Q: The target is an Ig-like domain-containing protein from an unclassified Carnobacterium, with the domain type found in pesticidal crystal protein Cry22Aa.

Its sequence is: MEKTFQTNELTTPVIEAGNIELRVGESYDLLVGVTAVDSSGKDISRELEVENGIDVHKEGIYSVHYSIRDSSGCKVTKTVRAKVS

The starting antibody Fv is: VH: EVQLQESGPSLVKPSQTLSLTCSVTGDSVTSSGWSWIRKFPGNKLEYMGYISGKGNTYYHPSLKSRISITRDTSKNQHYLQLSSVTTEDTATYYCANDNLSYWGEGTLVTVSA VL: DIVLTQSPATLSVTPGDSVSLSCRASQSIETVLHWYQQKSHESPRLLIKYATLLQSGIPSRFSGSGSGTDFTLSINSVETEDFGMYFCQQEKSSPFTFGGGTKLEIK

Computed backbone of the complex, before any changes:
Amino acid sequence: MEKTFQTNELTTPVIEAGNIELRVGESYDLLVGVTAVDSSGKDISRELEVENGIDVHKEGIYSVHYSIRDSSGCKVTKTVRAKVS
Amino acid sequence: EVQLQESGPSLVKPSQTLSLTCSVTGDSVTSSGWSWIRKFPGNKLEYMGYISGKGNTYYHPSLKSRISITRDTSKNQHYLQLSSVTTEDTATYYCANDNLSYWGEGTLVTVSA
Amino acid sequence: DIVLTQSPATLSVTPGDSVSLSCRASQSIETVLHWYQQKSHESPRLLIKYATLLQSGIPSRFSGSGSGTDFTLSINSVETEDFGMYFCQQEKSSPFTFGGGTKLEIK
């Protein structure tokens, strides 16, 4: 995943996200509780993008992909599960 | 719906700068990122770089010394400049949004003496 | 750079056949692989993101699978409008790279 040999205090962001539990038909916001920080500890969560195929009206397991680009254009991703039940 | 359209010269001489414009409708150049991709003869695709909604750029390492991607927010356009071109830069050039879900029609640029 | 090797280079089929197109990465790209279709005289069209996420407006006969280094695009019951080039692309590591393509053609 890393494509540069920079130190941990440099440019690699970290995405913090957990698996998601939803009830059928529930209103939700996939960015709640999800954060991203750069290697200096700066909160860059406003830059997060999220992609998913959740149909909240259909029970199932879905993948949710959070992403953010680092300063080199490399996409850093974190994939979690969303369960609709 | 987002629409993208490339424009610029179809013929460029070696050593000159290739300059292309991408006109965006249906979205703002400041609200998302925008990419340039080219397709060489023989169906080889190369991701050239992008400009983010905030104006940050990424460039393919092999192009970094010759490429510039910029934007004009008042015209809702973004631009590709590629300097010191050779015949190996002959390709169809596409602009696209950052996640490559919307592509322009493409414009063939031939580099020839 | 991460090399994406697509196989076969050409796949000749009759409409109605079901097919699978392969993309293999030179190192793990997790699930950060996307599929595009390009028909003659058209721009590329995004079909699938993140190996499996079918994009809006894409027929359900298209599906994707795989993770790590081995990925497959499947077309169930090929239709005449499906003929053309198919490319995979990785966005895990810069430079972002495309595969060499698979040509799907009528037999």

Where do they meet?

A: Mostly along the target's strands, where acidic Glu51 and basic Arg69, Lys75 and Arg81 share a surface with His65 and Thr77. The heavy chain also reaches the target's loop from Ser71 to Gly73. Numbering is sequential along each chain. All structures and binding changes here are computed predictions, not measurements.

Q: Is light-chain Leu53→His worth pursuing for binding?

A: No, it is predicted to bind worse. This CDR-L2 leucine rests against the target's Glu51, Asn52 and His65. The histidine design cannot be placed reliably on the target, so the cause is uncertain. The starting design remains the current lead.

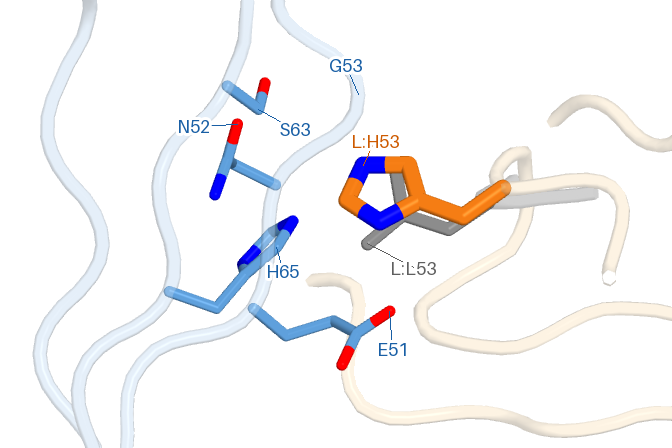
Light-chain Leu53→His, old side chain gray and new orange, with target Glu51, Asn52 and His65 in blue. These views use one predicted model apiece and draw its polar contacts as dashes; the discussion ignores those that don't recur across predictions.

Q: Would light-chain Thr31→Glu be a step backward?

A: No, a predicted step forward, and it becomes the current lead. The CDR-L1 threonine only grazes the target's His65 and Thr79, whereas glutamate packs against His65, probably helped by its longer reach.

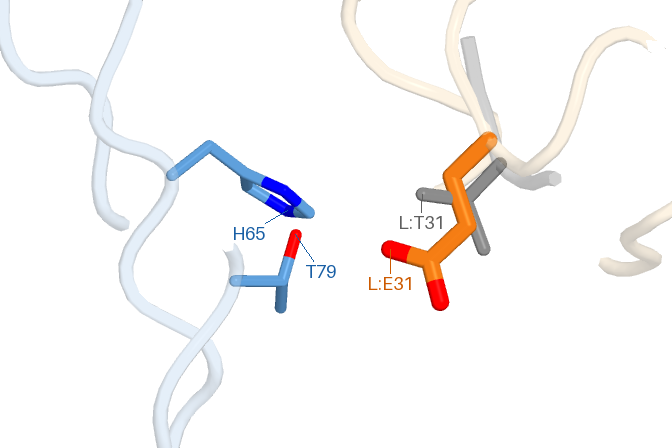
Light-chain Thr31→Glu, with target His65 and Thr79.

Q: Does heavy-chain Tyr58→His make the binder stickier?

A: Yes, stickier in the prediction, and the swap is kept. In CDR-H2, tyrosine lies against the target's Ser72 and Gly73, while histidine retains Gly73. The smaller ring may suit this loop better, though no new contact explains the gain.

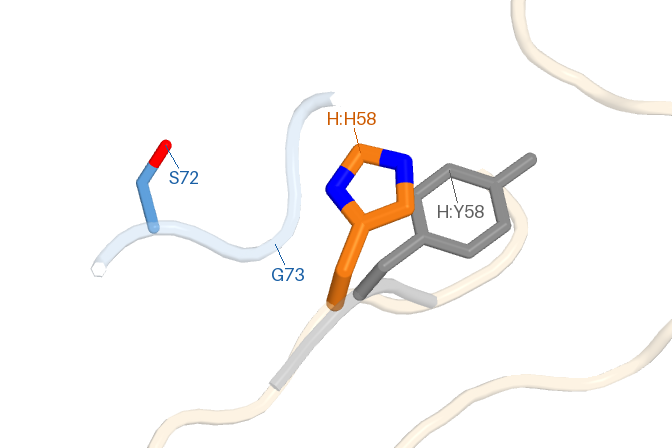
Heavy-chain Tyr58→His, with target Ser72 and Gly73 and the old binder overlaid on the new pose.

Q: Is light-chain Glu31→Asn worth pursuing?

A: No, predicted binding is far worse. In the current lead, this glutamate now hydrogen-bonds to the target's Ser63 and forms a salt bridge with Arg81, besides touching His65. Asparagine hydrogen-bonds to the target's His65 and Thr79 instead. Contacts change elsewhere too, but losing the charge pair is a likely cost.

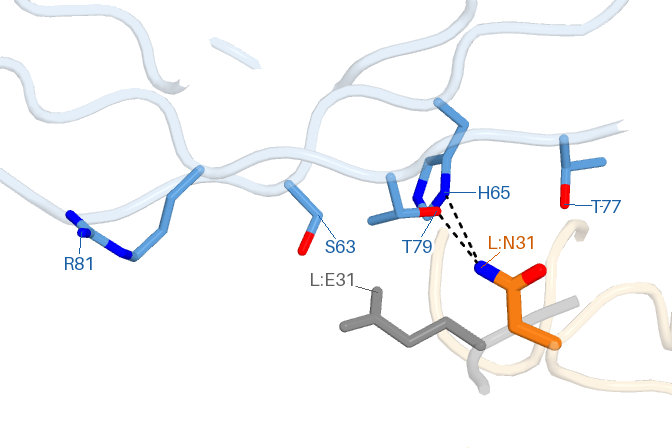
Light-chain Glu31→Asn, with target Ser63, His65, Thr79 and Arg81.

Q: Would light-chain Ser93→Val set the binder back?

A: No, modelled binding improves, and valine joins light-chain Glu31 and heavy-chain His58 in the current lead. Neither residue at this CDR-L3 position keeps steady contact with the target. However, neighboring light-chain Lys92 gains a hydrogen bond to the backbone of the target's Thr77, so the branched valine may help by shaping its own loop.

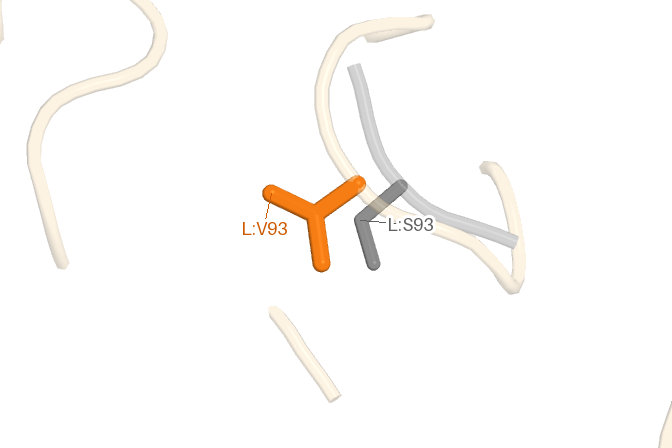
Light-chain Ser93→Val, with no target residue near enough to draw.

Q: With that valine in place, does light-chain Glu31→Asn make the binder stickier?

A: No, it is again predicted to be far less sticky. Asparagine hydrogen-bonds to the target's Thr79 but gives up Ser63, His65 and Arg81, and the new bond from light-chain Lys92 disappears. A short, neutral side chain seems a poor substitute in either setting.

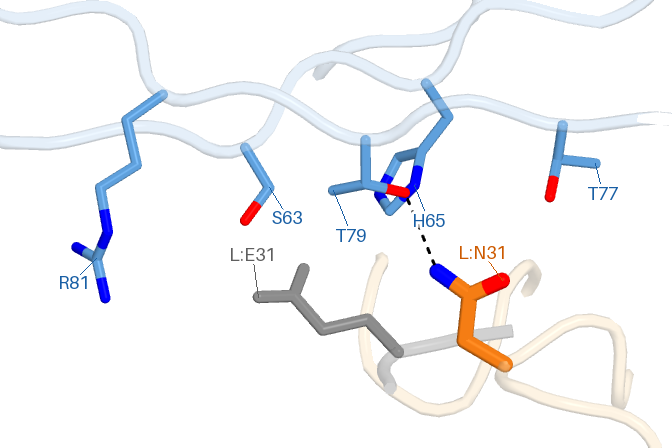
Light-chain Glu31→Asn, with target Ser63, His65, Thr77, Thr79 and Arg81.

Q: Is heavy-chain Thr57→Val worth pursuing?

A: Not for binding, which is predicted to stay about the same. Both of these similarly shaped residues merely brush the target's Ser72 from CDR-H2, suggesting that the hydroxyl contributes little. Threonine stays.

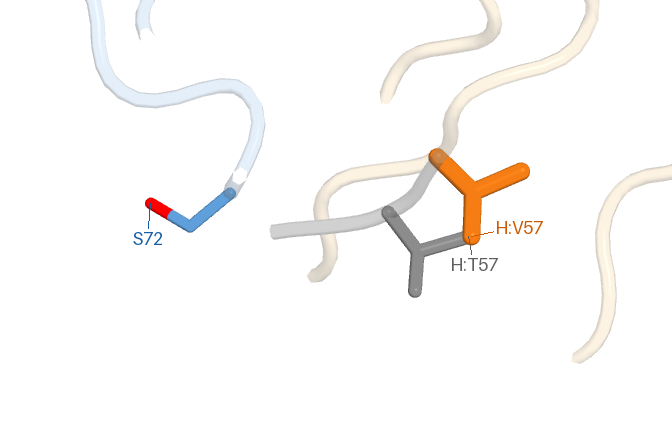
Heavy-chain Thr57→Val, with target Ser72.

Q: Would light-chain Phe96→Leu be a step backward?

A: Yes, computed binding worsens sharply. The CDR-L3 phenylalanine leans on the target's Lys75, while leucine finds no lasting contact. Heavy-chain Tyr50 also loses the target's Gly73. A broad ring probably covers the lysine in a way the smaller leucine cannot.

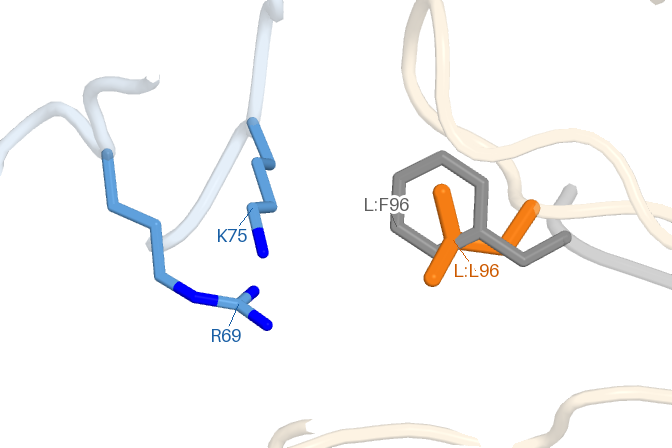
Light-chain Phe96→Leu, with target Arg69 and Lys75.

Q: Does light-chain Tyr50→Ile make the binder stickier?

A: No, it is expected to be much less sticky. This CDR-L2 tyrosine lies against the target's Glu51 and His65. A branched isoleucine may be unable to replace that flat surface, but the design yields no dependable pose to support an explanation.

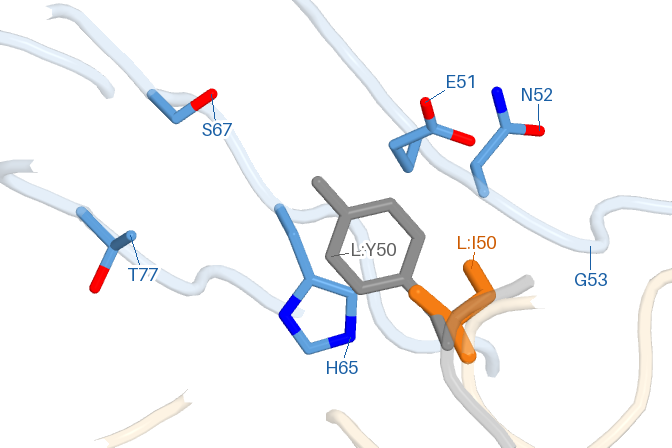
Light-chain Tyr50→Ile, with target Glu51, His65 and Thr77.

Q: Is light-chain Phe96→Tyr worth taking further?

A: Not for binding; the prediction is essentially unchanged, so phenylalanine stays. Packing against the target's Lys75 gives way to a hydrogen bond with its backbone. The trade appears even, suggesting that either aromatic ring serves here.

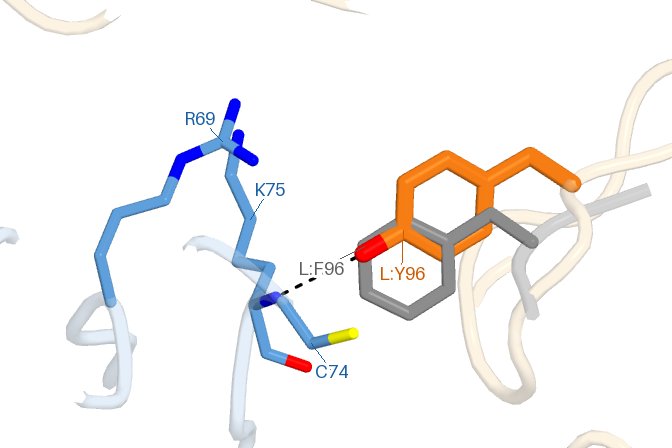
Light-chain Phe96→Tyr, with target Arg69, Cys74 and Lys75.

Q: Would heavy-chain Tyr50→Asp be a step backward?

A: Yes, a large one in predicted binding. The CDR-H2 tyrosine covers the target's Arg69 and Gly73. Aspartate forms a salt bridge with Arg69, but heavy-chain Asp98 loses its own bridge to that arginine. The binder shifts, and despite new hydrogen bonds elsewhere, light-chain Lys49 and Leu53 stop packing against the target's Glu51. The swap apparently sacrifices packing just to relocate a salt bridge.

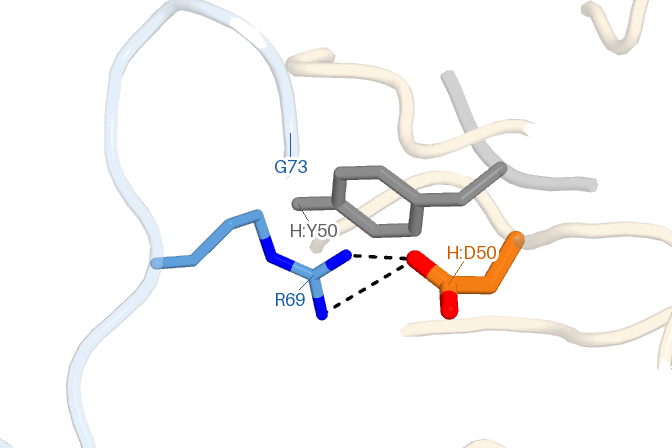
Heavy-chain Tyr50→Asp, with target Arg69 and Gly73.

Q: Does light-chain Tyr50→Trp make the binder stickier?

A: No, less sticky in the model. Tryptophan keeps the target's His65, adds Thr77, and hydrogen-bonds to Glu51 where tyrosine packs against it. Meanwhile, light-chain Glu31 loses the target's Ser63 and His65, and light-chain Val32 loses the target's Thr77. The larger ring may be crowding out its CDR-L1 neighbors.

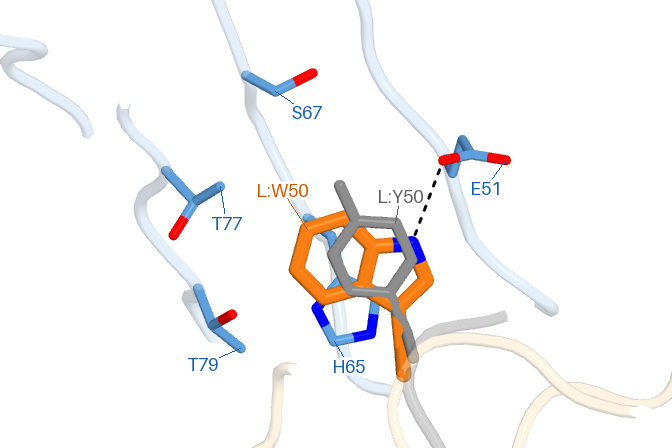
Light-chain Tyr50→Trp, with target Glu51, His65 and Thr77.

Q: Is heavy-chain His58→Gln worth pursuing?

A: Not for binding, which is computed to be about equal. In the current lead, histidine touches the target's Gly73 and Cys74, while glutamine touches only Gly73. A ring seems unnecessary here, but histidine is retained.

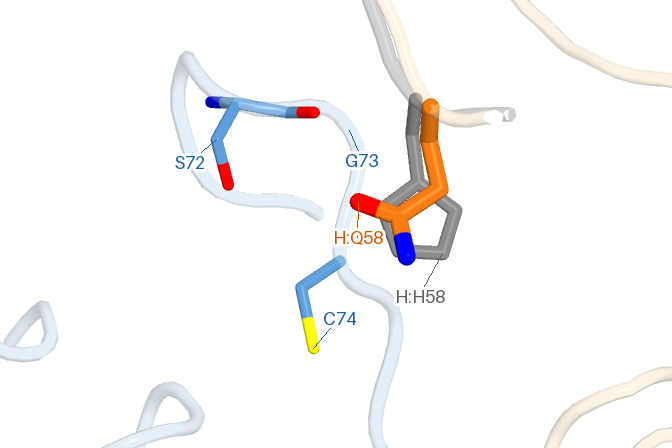
Heavy-chain His58→Gln, with target Ser72, Gly73 and Cys74.

Q: Would light-chain Lys49→Leu set the binder back?

A: Yes, predicted binding falls steeply. This framework lysine both packs against the target's Glu51 and forms a salt bridge with it. Leucine preserves only the packing, which suggests that the charge matters. Light-chain Lys92 also loses its hydrogen bond to the target's Thr77.

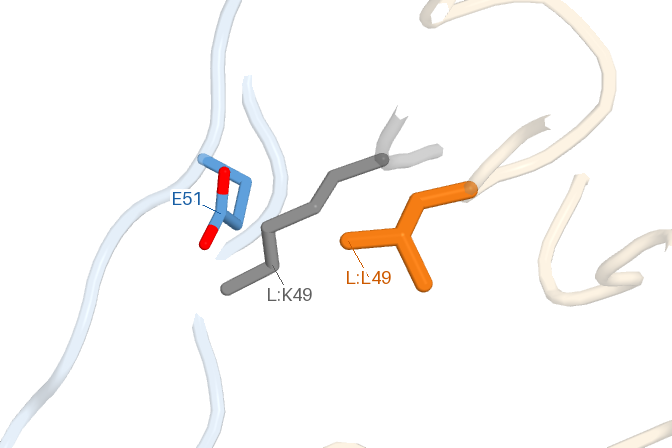
Light-chain Lys49→Leu, with target Glu51.

Q: Does light-chain Leu53→Ala make the binder stickier?

A: No, far less sticky by prediction. Leucine sits against the target's Glu51 and Asn52, whereas alanine scarcely reaches Glu51. The binder moves, with light-chain Val32 and Lys92 losing the target's Thr77 and light-chain Phe96 losing the target's Lys75. Leucine's bulk may help seat the whole light chain.

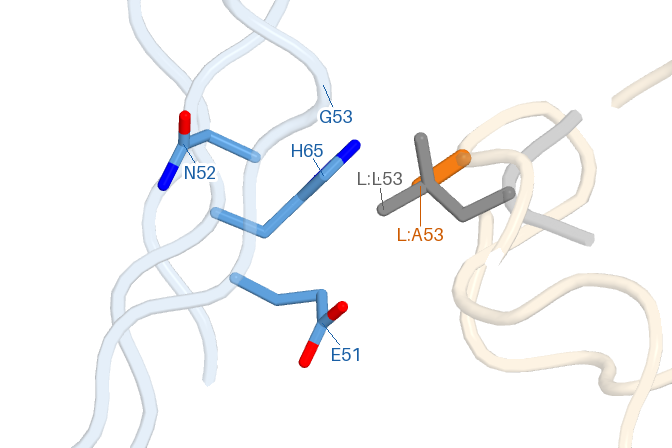
Light-chain Leu53→Ala, with target Glu51, Asn52 and His65.

Q: Is light-chain Glu31→Gln worth pursuing?

A: No, it is predicted to bind far worse. Glutamine is nearly the same size and keeps the contacts with the target's Ser63 and His65, losing only the salt bridge to Arg81. That points strongly to negative charge as the feature this position needs.

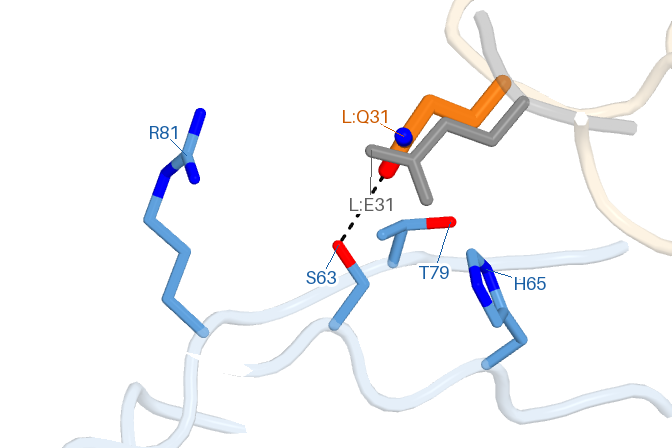
Light-chain Glu31→Gln, with target Ser63, His65 and Arg81.

Q: Would light-chain Glu91→Ser be a step backward?

A: Yes, modelled binding is much worse. The CDR-L3 glutamate forms a salt bridge with the target's Lys75, while serine only skims the target's Thr77. It probably lacks both the reach and the charge required.

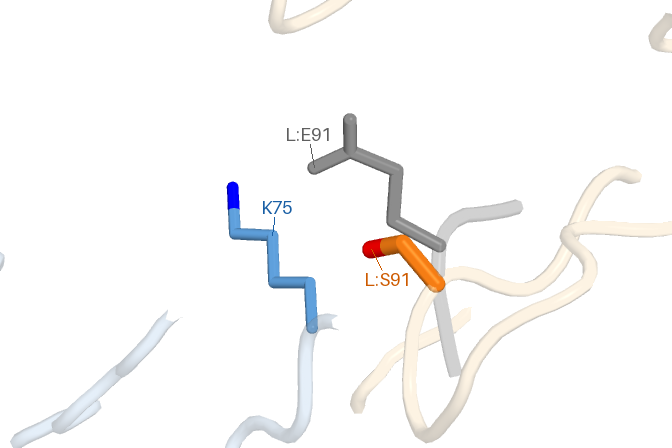
Light-chain Glu91→Ser, with target Lys75.

Q: Does light-chain Leu53→Lys make the binder stickier?

A: No, it is predicted to be far less sticky. Leucine's packing against the target's Glu51 and Asn52 is lost, and lysine hardly meets Glu51 despite their opposite charges. Among other rearrangements, light-chain Lys49 stops packing against that glutamate. With a lysine partner already present, this patch seems to prefer nonpolar bulk to another charge.

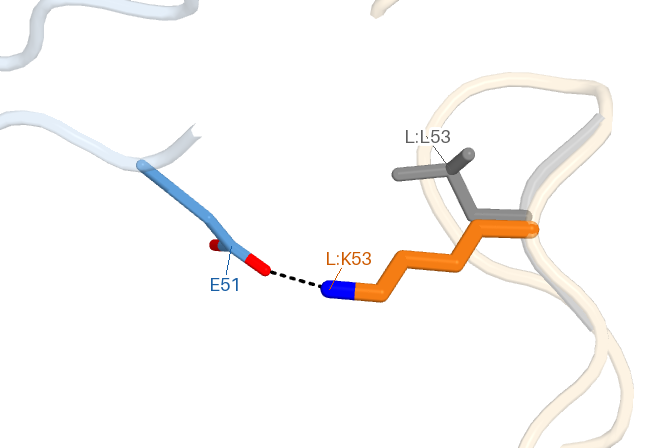
Light-chain Leu53→Lys, with target Glu51 and the old binder overlaid on the new pose.

Q: Which design comes out best overall?

A: The one carrying light-chain Thr31→Glu + heavy-chain Tyr58→His + light-chain Ser93→Val. It is predicted to bind far better than the start, with moderate confidence in the modelled interface.

Its sequence is: VH: EVQLQESGPSLVKPSQTLSLTCSVTGDSVTSSGWSWIRKFPGNKLEYMGYISGKGNTHYHPSLKSRISITRDTSKNQHYLQLSSVTTEDTATYYCANDNLSYWGEGTLVTVSA VL: DIVLTQSPATLSVTPGDSVSLSCRASQSIEEVLHWYQQKSHESPRLLIKYATLLQSGIPSRFSGSGSGTDFTLSINSVETEDFGMYFCQQEKVSPFTFGGGTKLEIK

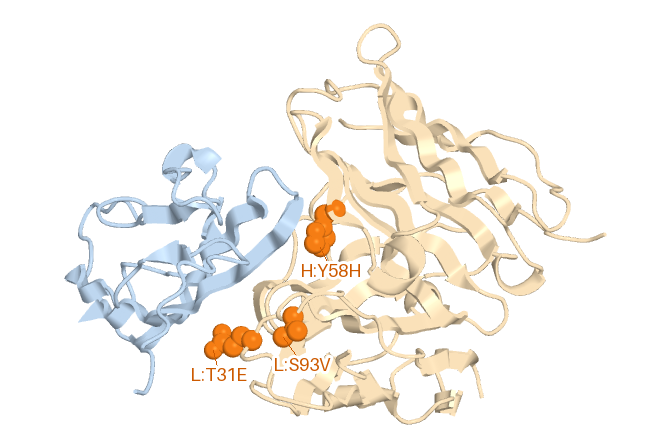
The final complex, target pale blue and binder pale orange, with side chains changed from the start as orange spheres.

Q: What does this target want from a binder?

A: The predictions favor matched charges across its strands: light-chain Glu31 for the target's Arg81, light-chain Glu91 for its Lys75, and light-chain Lys49 for its Glu51. Heavy-chain Asp98 also pairs with the target's Arg69, though no swap tests it directly.

Around those pairs, they favor well-fitted packing, with tyrosine at position 50 of both chains, leucine at light-chain 53, and phenylalanine or tyrosine at light-chain 96. Histidine or glutamine suits heavy-chain 58, and valine at light-chain 93 seems to help indirectly.

They argue against neutralizing the light-chain salt bridges, shrinking light-chain Leu53 or Phe96, and replacing light-chain Tyr50 with isoleucine or tryptophan. They also discourage trading a packing residue for a charge beside a target residue that already has a partner.